Antibody variants against Streptomyces coelicolor SCO4036

The target is the uncharacterized protein SCO4036: MIRHLVLFKLNDGVGRDEPRVLAGVEAFRALGGQIEDLRFWECAWNISDRPIAYDFAINSAVDDADALKRYLEHPAHQAGVALWREFATWVIADYEF

The starting antibody Fv, numbered sequentially along each chain: VH: QVQLQQSGPRLVRPSQTLSLTCAISGDSITTSLKFWNWIRQSPSRGLEWLGYTSYYKSWRNDYAVSVKSRITVNPDTSRNQFTLQLNSVTPEDTALYYCARLTRHLYFDYWGQGTLVTVSS VL: QSALTQPASVSGSPGQSITISCTGTSSNVFLGNFVSWYQQHPDKAPKVLLYYVNKRASGVSSRFSGSKSGNTASLTISGLQAEDQADYHCSSLALGEVWVFGGGTKLTVL

All structures and binding outcomes here are computed predictions, and none has been measured.

1. Q: Heavy-chain Arg104, in CDR-H3, only grazes target Leu22. What does Arg104Ile do? A: By the model, the mutant is less likely to bind, so the starting design remains the current lead. It cannot be placed on the target with confidence, and the faint original contact does not explain why.

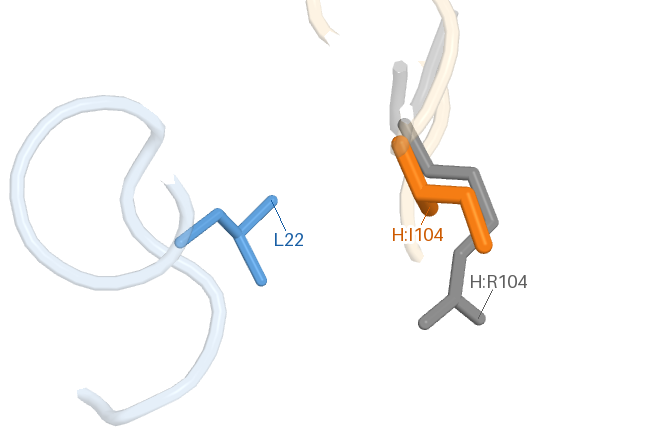
Heavy-chain Arg104Ile near target Leu22, with the old side chain gray, the new one orange and the target blue. Only one of the repeated predictions is pictured each time, with dashes for its possible hydrogen bonds; the description keeps to bonds found in a majority of the models.

2. Q: Light-chain Leu95, in CDR-L3, rests on the target's helical Ala82, Leu83 and Glu86. How does Leu95Val fare? A: It is about as likely to bind as the current lead and is not kept. The shorter valine reaches only Glu86. New contacts elsewhere, including light-chain Phe34 with target Ala27, may compensate.

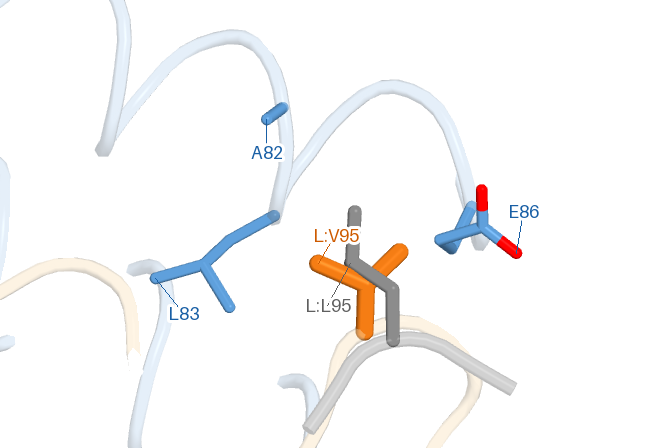
Light-chain Leu95Val with target Ala82, Leu83 and Glu86.

3. Q: What if the same leucine, against target Ala82, Leu83 and Glu86, becomes its isomer through light-chain Leu95Ile? A: The model sees little difference, and leucine stays. Isoleucine retains Ala82 and Glu86 while light-chain Leu93 picks up target Leu83, which suggests that neighbors can share this patch.

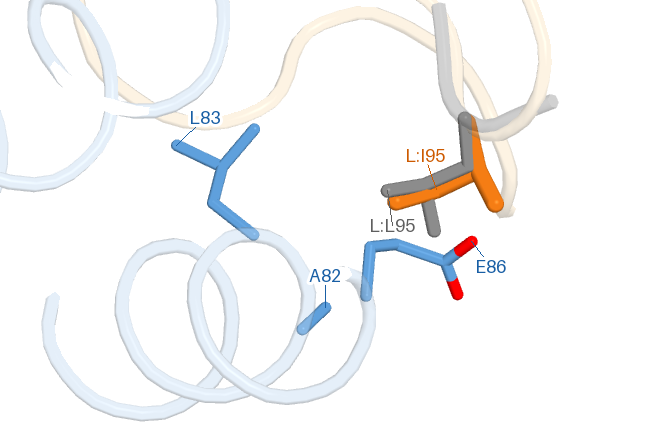
Light-chain Leu95Ile with target Ala82, Leu83 and Glu86.

4. Q: Light-chain Val98, in CDR-L3, has no consistent target contact. What follows from Val98Trp? A: Binding is predicted to be about equally likely, so the current lead stands. The large ring reaches target Pro19 and Arg20, but light-chain Leu31 leaves target Ala79 and Leu83. Gains and losses may cancel.

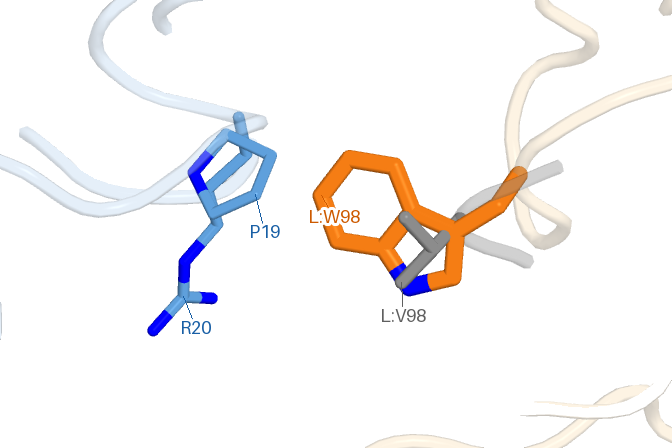
Light-chain Val98Trp with target Pro19 and Arg20.

5. Q: Light-chain Phe30, in CDR-L1, also makes no lasting contact. What is the effect of Phe30Gly? A: This mutant is slightly more likely to bind, by the model, and becomes the current lead. Glycine makes no steady contact either, but light-chain Gly96 gains a backbone hydrogen bond to target Glu86 and heavy-chain Tyr56 reaches target Gly15. Heavy-chain Arg60 loses its salt bridge to target Asp17. Any benefit is probably indirect.

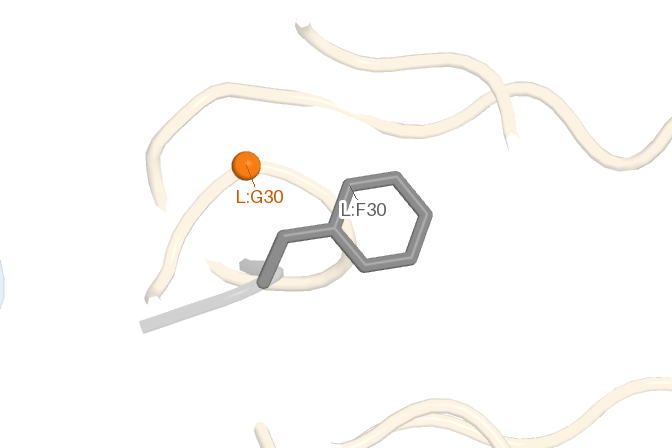
Light-chain Phe30Gly, with no target residue near enough to draw.

6. Q: Heavy-chain Tyr56, in CDR-H2, lies against target Gly15, Arg16 and Asp17. How does Tyr56Gln compare? A: The modelled chance of binding hardly moves, and the replacement is not adopted. Glutamine touches only Asp17, suggesting that the ring's wider coverage adds little.

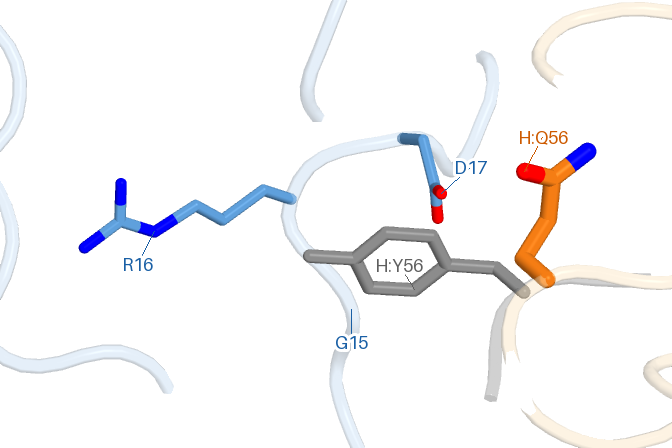
Heavy-chain Tyr56Gln with target Gly15, Arg16 and Asp17.

7. Q: Light-chain Gly96, in CDR-L3, hydrogen-bonds through its backbone to target Glu86. What happens with Gly96Tyr? A: The model finds binding far less likely, and the current lead is unchanged. No reliable bound arrangement emerges. A bulky, rigid ring may fit poorly here, but there are no contacts to confirm that.

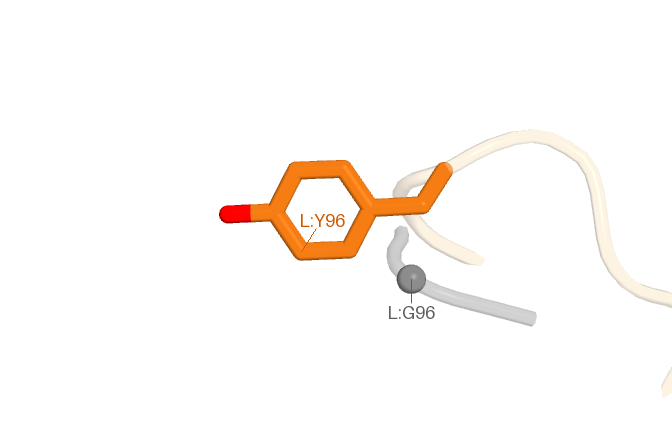
Light-chain Gly96Tyr, with the old binder overlaid on the new pose and no target residue near enough to draw.

8. Q: Light-chain Tyr52, in CDR-L2, leans on the target's helical Glu26. What does Tyr52His bring? A: The mutant is predicted to be less likely to bind and is set aside. Histidine holds no steady target contact, perhaps because its smaller ring falls short of Glu26. Heavy-chain Tyr56 also loses target Gly15.

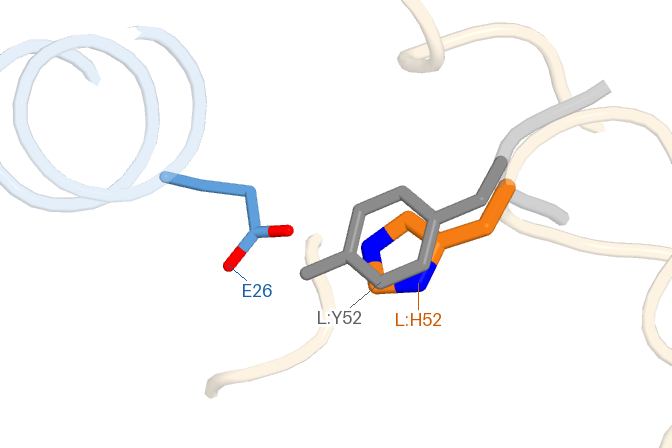
Light-chain Tyr52His with target Glu26.

9. Q: Light-chain Gly96 still offers target Glu86 a backbone hydrogen bond. How does Gly96Lys fare? A: Binding becomes more likely, by the model, and this mutant takes over as the current lead. Lysine forms a salt bridge with Glu86. Its positive charge and flexibility probably suit this acidic spot in a way that tyrosine's neutral ring does not.

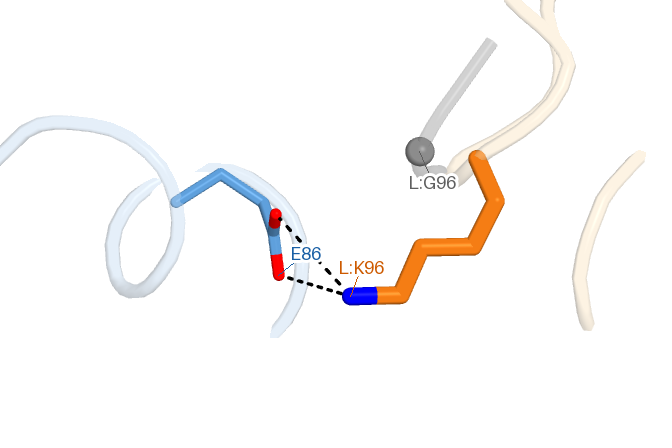
Light-chain Gly96Lys with target Glu86.

10. Q: Light-chain Gly32, in CDR-L1, just brushes target Ala79. What comes of Gly32Val? A: The model rates it far less likely to bind, so glycine stays. Valine meets target Leu83, while the heavy chain loses packing against target Asp17 and Glu18. Although other contacts appear, the branched side chain may push the antibody into a poorer fit.

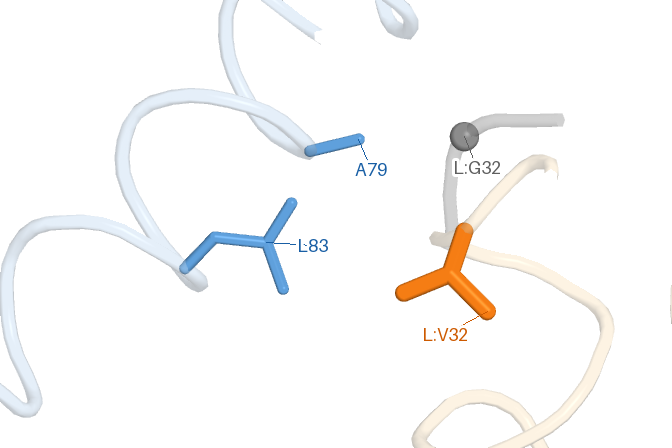
Light-chain Gly32Val with target Ala79 and Leu83.

11. Q: Light-chain Phe34, in CDR-L1, covers the target's helical Ala23, Glu26 and Ala27. What does Phe34Asn do? A: Binding is far less likely in the model, and the replacement is dropped. Asparagine keeps only Ala23, and heavy-chain Leu33 loses target Leu22. A small polar amide is probably a poor substitute for a broad ring over these alanines.

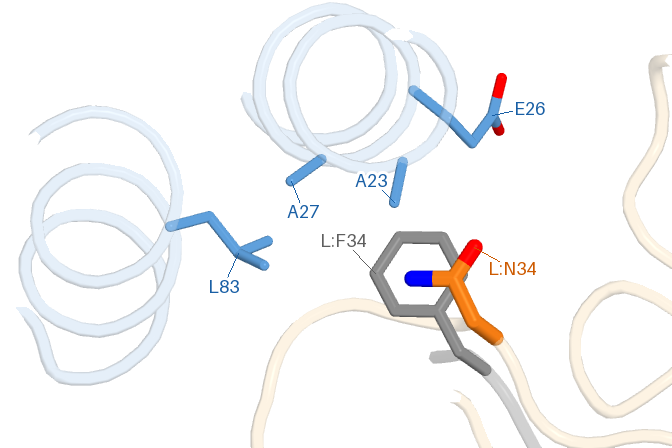
Light-chain Phe34Asn with target Ala23, Glu26, Ala27 and Leu83.

12. Q: Heavy-chain Tyr52, in CDR-H2, sits against target Pro19. What if Tyr52Phe removes its hydroxyl? A: The current lead stays, as the mutant is predicted to be less likely to bind. Phenylalanine still touches Pro19, so the local contact gives no explanation. Light-chain Phe34 loses target Ala27 and light-chain Tyr52 loses target Glu26, hinting at a wider shift.

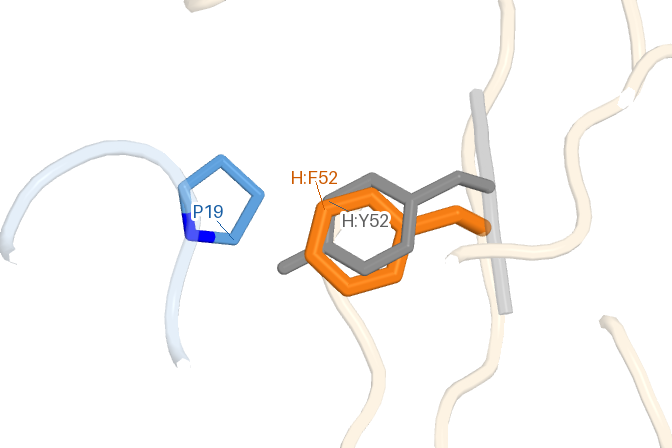
Heavy-chain Tyr52Phe with target Pro19.

13. Q: Heavy-chain Phe35, in CDR-H1, contacts target Asp17, Glu18, Pro19 and Leu22. How does Phe35Trp compare? A: By the model it is less likely to bind, and it is not kept. Tryptophan retains those contacts and adds a hydrogen bond to the Asp17 backbone. However, light-chain Leu31 and Tyr52 lose target Ala79 and Glu26, respectively, so the extra bulk may disturb the fit elsewhere.

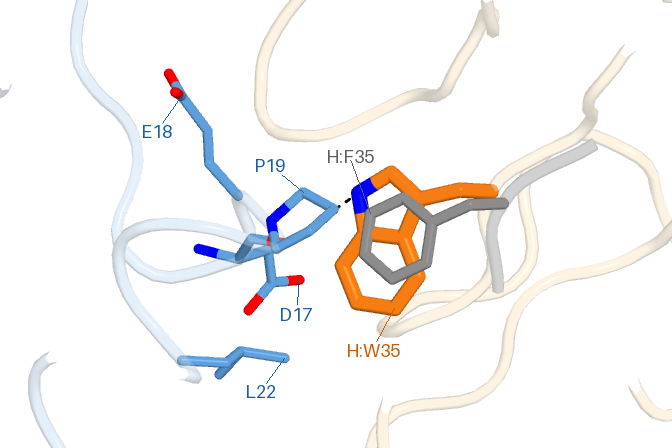
Heavy-chain Phe35Trp with target Asp17, Glu18, Pro19 and Leu22.

14. Q: What if the same ring, against target Asp17, Glu18, Pro19 and Leu22, is removed by heavy-chain Phe35Val? A: The predicted likelihood of binding is much the same, and phenylalanine remains. Valine touches only Pro19, but the heavy-chain Leu33 backbone hydrogen-bonds to target Asp17, as heavy-chain Tyr56 does to target Arg16. These bonds may offset the lost packing.

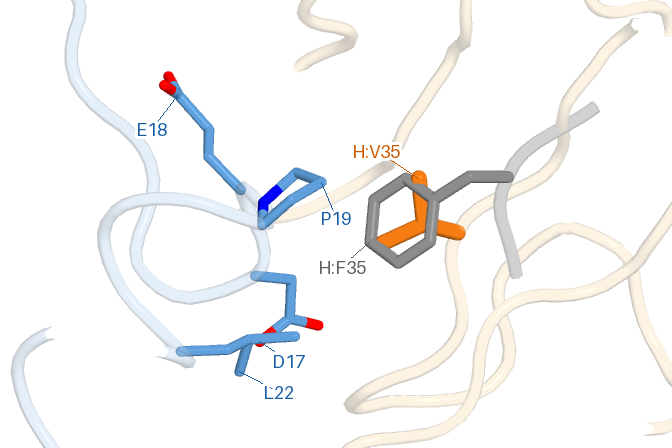
Heavy-chain Phe35Val with target Asp17, Glu18, Pro19 and Leu22.

15. Q: Light-chain Leu95, now beside Lys96, still rests on target Ala82, Leu83 and Glu86. What does Leu95Val do in this setting? A: The model makes this mutant less likely to bind, so leucine is retained. Valine again reaches only Glu86, and the salt bridge from light-chain Lys96 disappears. Leucine may help position that bridge, which did not exist when the same replacement was neutral.

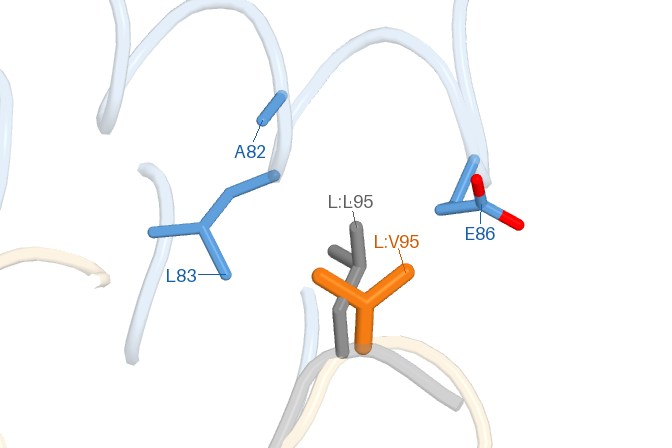
Light-chain Leu95Val with target Ala82, Leu83 and Glu86.

16. Q: In the current lead, heavy-chain Tyr56 touches the target's loop residues Gly15 and Asp17. What is the effect of Tyr56Ser? A: The mutant is more likely to bind, by the model, and becomes the current lead. Serine both touches Asp17 and hydrogen-bonds to it, while heavy-chain Phe35 loses target Glu18. The short side chain probably places its hydroxyl for a bond to Asp17 that neither tyrosine nor glutamine makes.

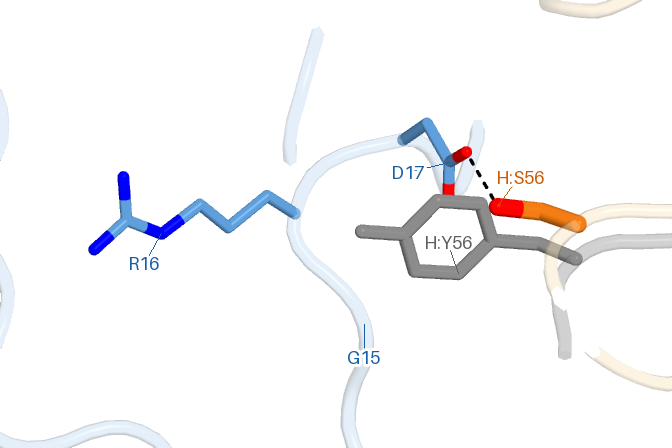
Heavy-chain Tyr56Ser with target Gly15, Arg16 and Asp17.

The best design overall carries light-chain Phe30Gly, light-chain Gly96Lys and heavy-chain Tyr56Ser. By the model it is far more likely to bind than the start, and its interface is predicted with moderate confidence.

Its sequence: VH: QVQLQQSGPRLVRPSQTLSLTCAISGDSITTSLKFWNWIRQSPSRGLEWLGYTSYSKSWRNDYAVSVKSRITVNPDTSRNQFTLQLNSVTPEDTALYYCARLTRHLYFDYWGQGTLVTVSS VL: QSALTQPASVSGSPGQSITISCTGTSSNVGLGNFVSWYQQHPDKAPKVLLYYVNKRASGVSSRFSGSKSGNTASLTISGLQAEDQADYHCSSLALKEVWVFGGGTKLTVL

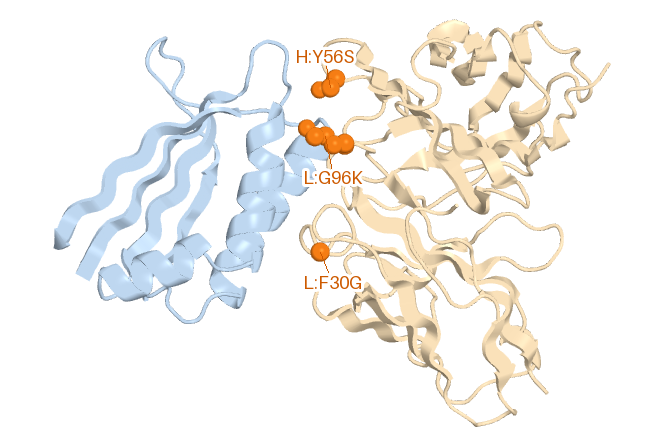
The final complex, with the target pale blue, the binder pale orange and side chains that differ from the start as orange spheres.

The predictions favor nonpolar packing flanked by polar partners for the target's acidic residues. Heavy-chain Leu33, Phe35, Tyr52, Leu102 and Leu106 gather around target Pro19 and Leu22. Light-chain Phe34 and Tyr52 supply broad aromatic rings over target Ala23, Glu26 and Ala27, while light-chain Leu31 and Leu95 cover the helix around target Leu83. The favored polar partners are lysine at light-chain 96 for target Glu86 and serine at heavy-chain 56 for target Asp17. Heavy-chain Arg60, which is never varied, pairs with target Glu18.

The predictions also favor glycine at light-chain 30 and 32, leucine at light-chain 95 once Lys96 is present, and keeping heavy-chain Tyr52 and Arg104. Heavy-chain 35 tolerates valine, but tryptophan is disfavored. In the light chain, the model weighs against histidine at 52 and, most strongly, against valine at 32, asparagine at 34 and tyrosine at 96.